# Fitting a helical minibinder to sigma-24

How does a small protein cover a greasy surface that has charges scattered around it? That was the problem posed by this site on RNA polymerase subunit sigma-24 from Actinomycetes. Leucines, valines and aromatic rings lay close to arginines and acids, and burying the first group risked stranding the second.

The target sequence: MDFSAYVAERRPRLVRTAVLLGCPRADAEDIVQSALLKCYRSWRKVVRADHPDAYVHRVLVTTLYDARKRRWNGELPTEELPESPTADPQWAEGLAVRRALAAMSVDHREVLVLRYFADLSERETALALGVAPGTVKSRTSRALAALAPLVEATDAH

The starting binder, 92 residues long: MFEEVIRRIRRILRSGDEDDAREEILRLAARVIRELRKNEDSVEGRVAMRGLLDFLLAFEMGADLATLAELIEDFRERFRAEMERERRRRRR

All the structures and outcomes here were computed, by predicting each complex and assessing its interface, and none was measured. At each step, a script made several mutations together in the running best binder.

## The contact faces of helices 2 and 3

We began with L53W/G62Y/L68Q, which ranked lower than the start. On binder helix 3, L53 had rested against the target's F117, and tryptophan reached further, to L20, L101, L112 and V113. The new Y62 and Q68, however, lost light contacts with the target's P89 and W91. A wider reach at one position had not been enough.

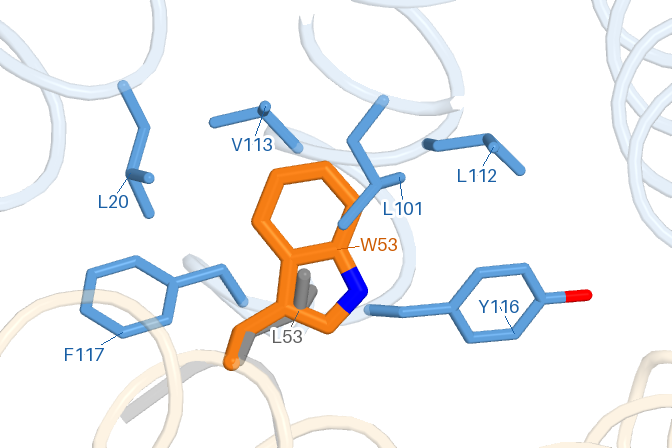
L53W beside target L20, L101, L112, V113 and F117, with the old side chain gray, the new one orange and target residues blue. Throughout, dashed lines are the polar contacts of just the one model drawn; a bond that most other predictions lack is treated as absent in the text.

With L13Q/I33V/L65A, the modelled interface deteriorated. Shortening I33 on helix 2 kept the target's L147 and V151 and exchanged L150 for A148. Binder positions 13 and 65 both lost touch with the target's W91, so reduced nonpolar contact may have been the cost.

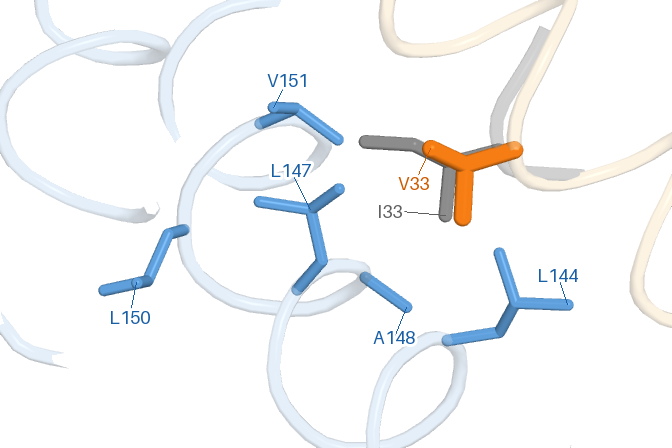
I33V with target L147, A148, L150 and V151.

A30D/I33M/R34H/L52N scored far below the start, with no reliable bound arrangement. The binder's A30 had sat against target V151 and T154, a plausibly awkward place for a charge, and its R34 had formed a salt bridge with target D155. Without a dependable model, the cause remained open.

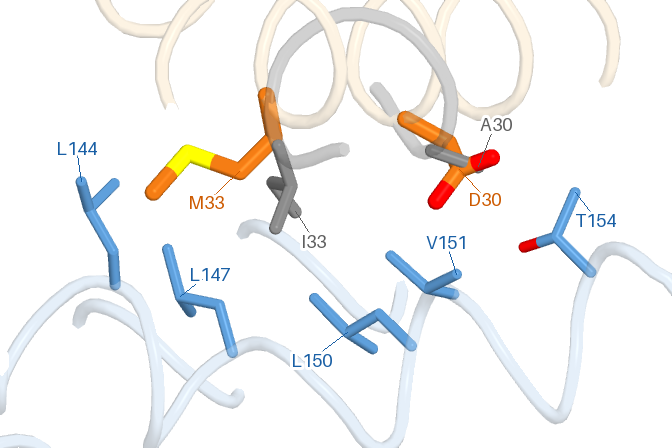
I33M and A30D, laid onto the earlier design's pose, near target L147, L150, V151 and T154.

L36K/E40Y/M49A/L68D was predicted to be very harmful, again leaving the placement uncertain. The binder's L36 and M49 had both leaned on target Y116, while E40, in the loop between them, had paired with target R115. Adding a charge and removing that acid may have disturbed both kinds of contact.

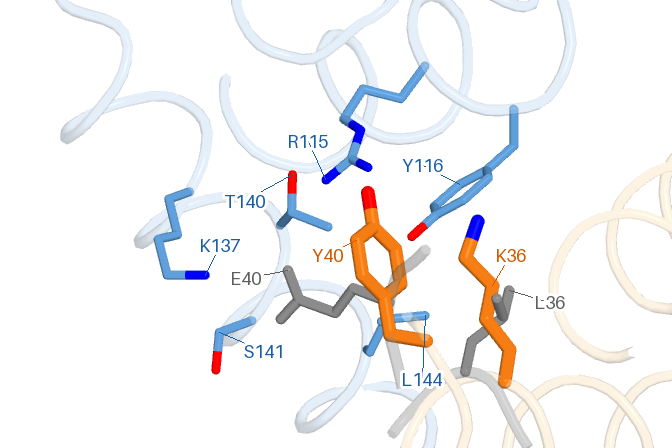
E40Y and L36K, laid onto the earlier design's pose, near target R115, Y116, T140 and L144.

L36I/R37T/L52Q/M61W also ranked much lower and gave no convincing complex. The binder's L36 and R37 had both met target L144, and their replacements branch close to the backbone, which suits helices less well. Tryptophan also added bulk where M61 had lain against target R25.

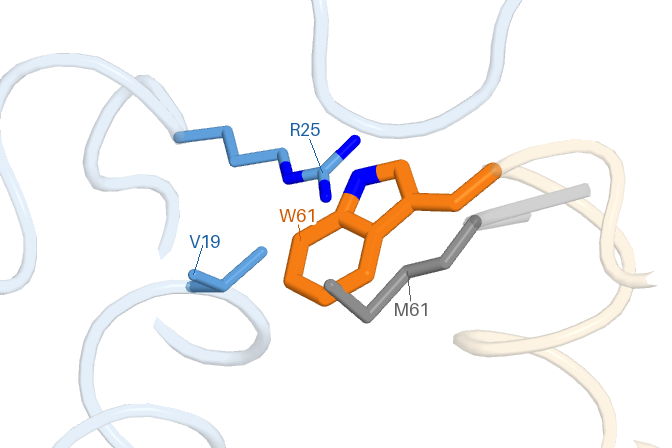
M61W with target V19 and R25.

Predicted affinity fell sharply with R34F/L36W/E40I, and the binder could not be placed with confidence. The mutations removed the charged partners of target D155 and R115 and put a large ring where leucine had fitted against target Y116 and L144. Any of these could have contributed.

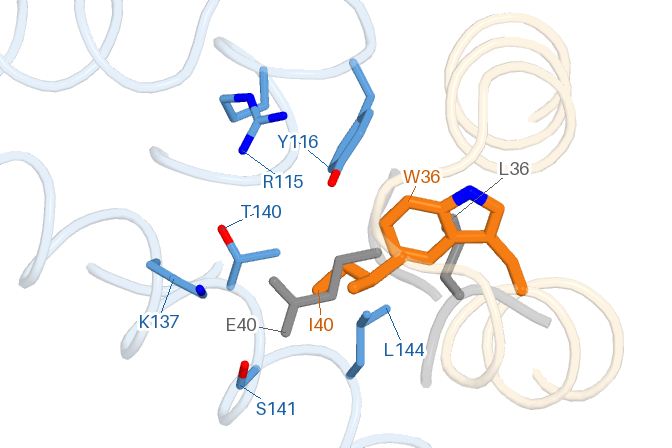
E40I and L36W near target R115, Y116, T140 and L144.

A30G/L36V/R50Q/A66E scored well below the start. Glutamine at binder position 50 escaped the like charge of target R13 and hydrogen-bonded to the backbone of F117, but gave up the salt bridge to D119. Glycine at 30 only grazed target V151 and may have loosened helix 2. V36 kept leucine's partners, and E66 made no lasting contact.

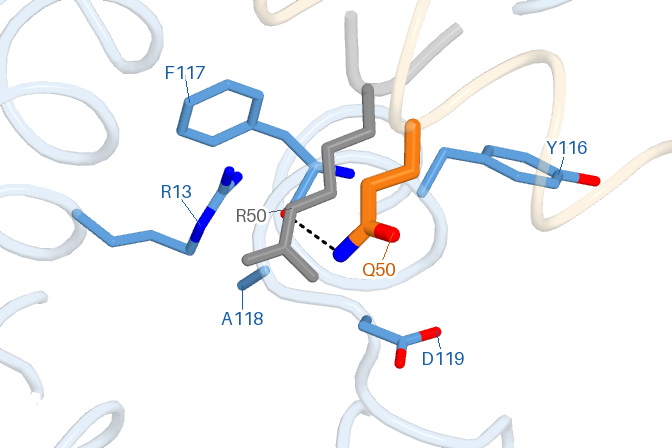
R50Q among target R13, Y116, F117 and D119.

## Helix 3 and the target's arginines

D20A/L53F/D54E/M61D ranked higher and became the running best. The binder's F53 extended beyond target F117 to L20, L101, L112 and V113, while D61 formed a salt bridge with target R25. E54 stayed against target F117 but lost the bridges to R13 and R16, and A20 made no steady contact.

A ring in a hydrophobic hollow and an acid beside an arginine both made chemical sense, although neither was tested alone. Tryptophan had reached the same residues in a variant that lost, so either ring size or the accompanying mutations presumably mattered.

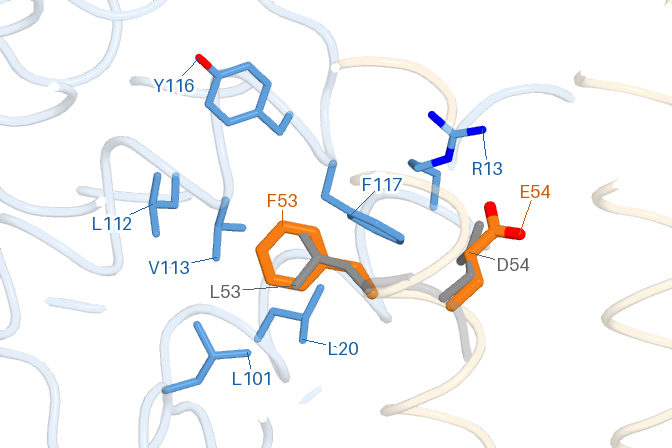
L53F and D54E with target R13, L20, L101, L112, V113 and F117.

E18Y/F53D/L68F was predicted to be very harmful against this new running best. The binder shifted, and D53 formed salt bridges with target R13 and R16 while losing most of the hollow. Binder positions 18 and 68 also let go of target W91. The new ion pairs apparently could not repay the lost nonpolar contact.

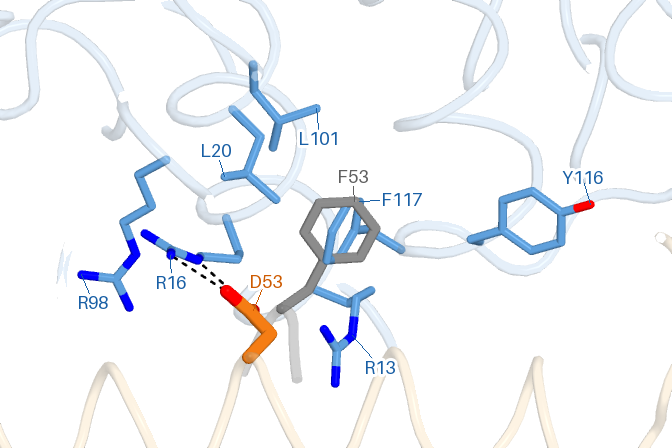
F53D with target R13, R16, L20, L101 and F117.

The modelled interface deteriorated with E18D/R46F/L56Y/D61F. The binder's Y56 settled against target L20, R98 and L101, where leucine had made only light contacts, and D18 and F46 kept their partners. F61 lay against target V19 and R25 but could not pair with the arginine's charge, one possible reason for the decline.

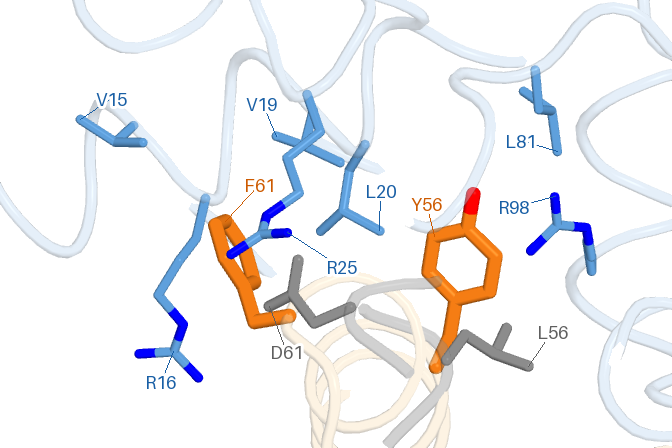
L56Y and D61F with target V19, L20, R25 and R98.

R22Y/L36Y/E60K/A63V ranked far lower, with no trustworthy docking. The binder's E60 had bridged target R25 and R98, so a lysine there would be expected to meet repulsion. Tyrosines also replaced binder R22, beside target G94 and L95, and binder L36, which had now been changed five times, always in variants that fared very poorly.

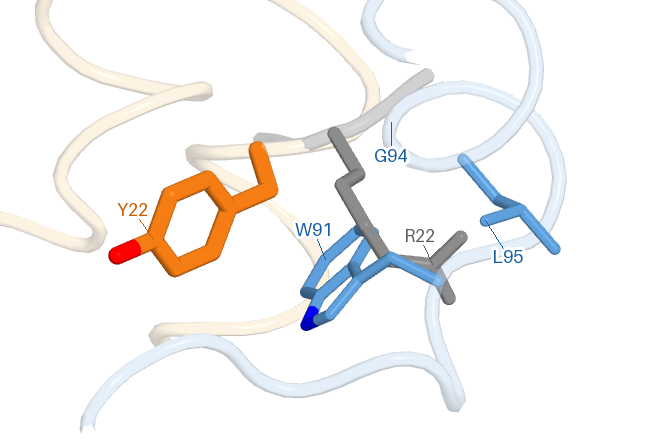
R22Y beside target W91, G94 and L95.

## The rim of the interface

R37L/L52F/D61E scored below the running best. The binder's F52 gained firmer contact with target V97, but L37 kept only L144 and lost A145. E61, just one carbon longer than aspartate, no longer made the bridge to target R25, suggesting that reach mattered as well as charge.

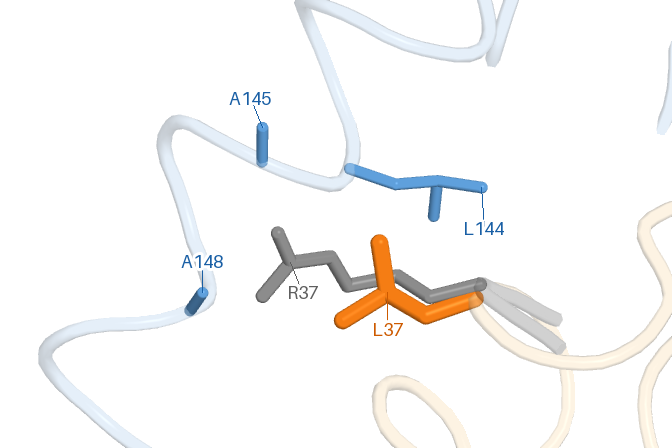
R37L with target L144, A145 and A148.

Predicted affinity fell with I25L/R50F/A63L. Phenylalanine at binder position 50 removed the like-charge encounter with target R13 and lay against R13 and F117. Meanwhile, the binder's L25 lost target L95, and its L63 lost a slight touch on W91. Those losses may have outweighed any relief, though the contacts did not settle it.

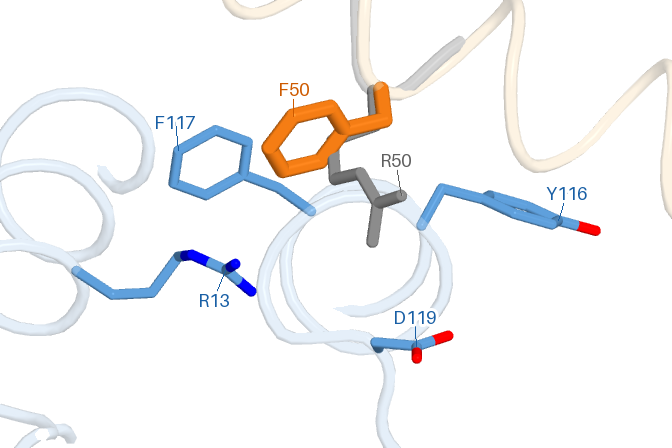
R50F with target R13, Y116, F117 and D119.

R22L/I25F/L26F/R37W ranked lower too. Binder positions 22 and 25 came away from the target's loop around L95, while F26 took up contact with G94, L95 and V97, leaving L150 and T154. W37 simply kept arginine's partners. The larger rings seemed to redistribute contact without improving the fit.

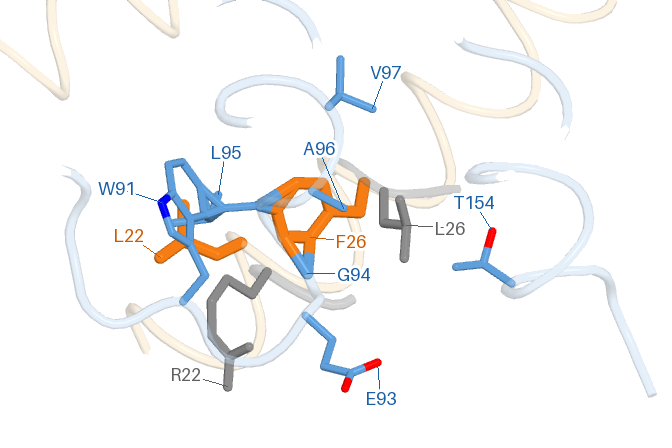
L26F and R22L near target G94, L95, V97 and T154.

## The binder's loop and the length of helix 3

R27T/E40D/F59L was predicted to be harmless, scoring about level, and the running best stayed as it was. The binder's D40 kept the bridge to target R115 and added one to K137, but remained near the like charge of E122. L59 held on to target W91, and T27 lost only glancing contacts. Gains and losses appeared to balance.

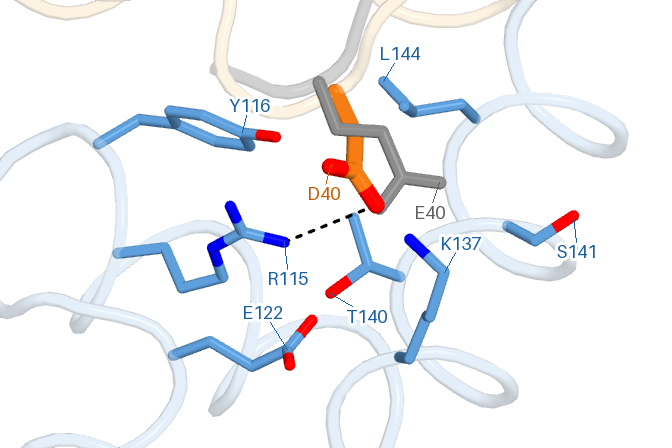
E40D with target R115, Y116, E122 and K137.

With E18S/D41E/R50Y/L57T, the modelled interface deteriorated badly. The binder's L57 had spanned target R16, V19, L20 and F117, and the smaller, more polar threonine reached only R16. That was a plausible cause, though S18 also lost target W91. E41 kept its salt bridge, and Y50 lay against target R13 and F117.

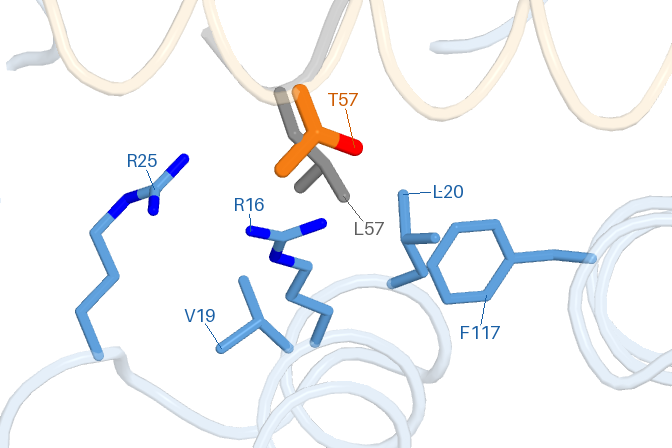
L57T with target R16, V19, L20 and F117.

E40I/R46H/E60D ranked higher and became the running best, with the binder in a shifted position. D60 gave up the bridges to target R25 and R98 and instead hydrogen-bonded to the backbone of L95, A96, V97 and R98. A short carboxylate is well suited to accepting bonds from backbone amides where a loop enters a helix.

The binder's I40 lost the bridge to target R115 but left the repulsion from E122, resting against K137, T140 and S141. H46 added a hydrogen bond to target Y116, while binder E18 and R22 lost their contacts around target W91 to L95. E40I had earlier appeared in a very poor variant, so the credit belonged to this combination.

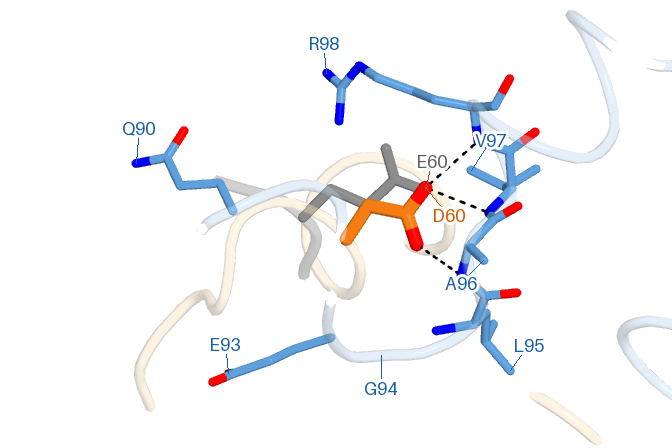
E60D, with the old binder laid onto the new pose, beside target L95, A96, V97 and R98.

I33F/R37Y/F53I/R78V scored far below that design and yielded no credible complex. Rings replaced binder I33 and R37, which had fitted against target L144, A145, L147 and A148, and may have crowded that helix. The binder also lost its ring against target L101, Y116 and F117, and the bridge from R78 to target D119.

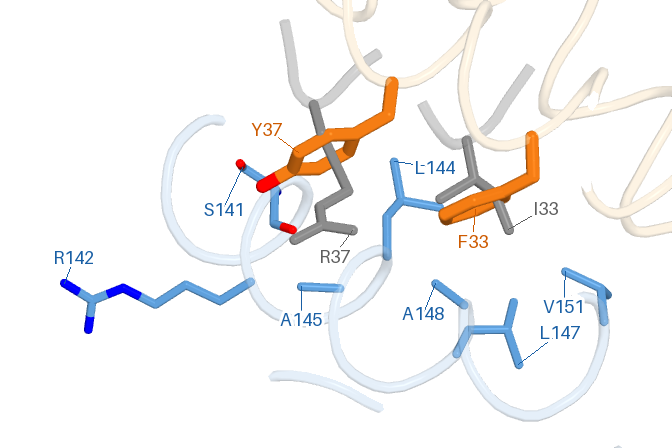
I33F and R37Y, laid onto the earlier design's pose, near target L144, A145, L147 and A148.

## What the target asked of a binder

The best design overall carried D20A/L53F/D54E/M61D and E40I/R46H/E60D. It ranked above the start, and its interface was predicted with confidence.

Its sequence: MFEEVIRRIRRILRSGDEDAAREEILRLAARVIRELRKNIDSVEGHVAMRGLFEFLLAFDDGADLATLAELIEDFRERFRAEMERERRRRRR

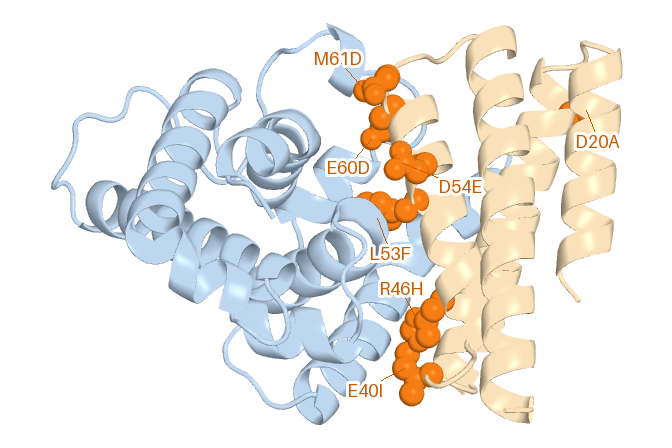
The final complex, with the target pale blue, the binder pale orange and side chains that differ from the start shown as orange spheres.

The predictions favored a nonpolar center, though no mutation was tested alone. On binder helix 3, that meant phenylalanine at 53 against target L101, Y116 and F117, and leucine at 57 against L20 and F117. On helix 2, it meant medium aliphatic side chains, I33 and L36, against the target helix bearing L144.

Around that center, the models favored closely placed polar groups: binder D60 at the target backbone from L95 to R98, and H46 at Y116. The binder's E54 and D61 finally paired with target R13 and R98, and its R50 and R78 with D119. In this arrangement, loop position 40 accommodated isoleucine.

The predictions argued against a charge at binder position 53, a small polar residue at 57, a positive charge at 60, and replacing L36 or R37. They also gave little support to adding bulk for its own sake, since several variants with larger rings gained contacts and still ranked lower.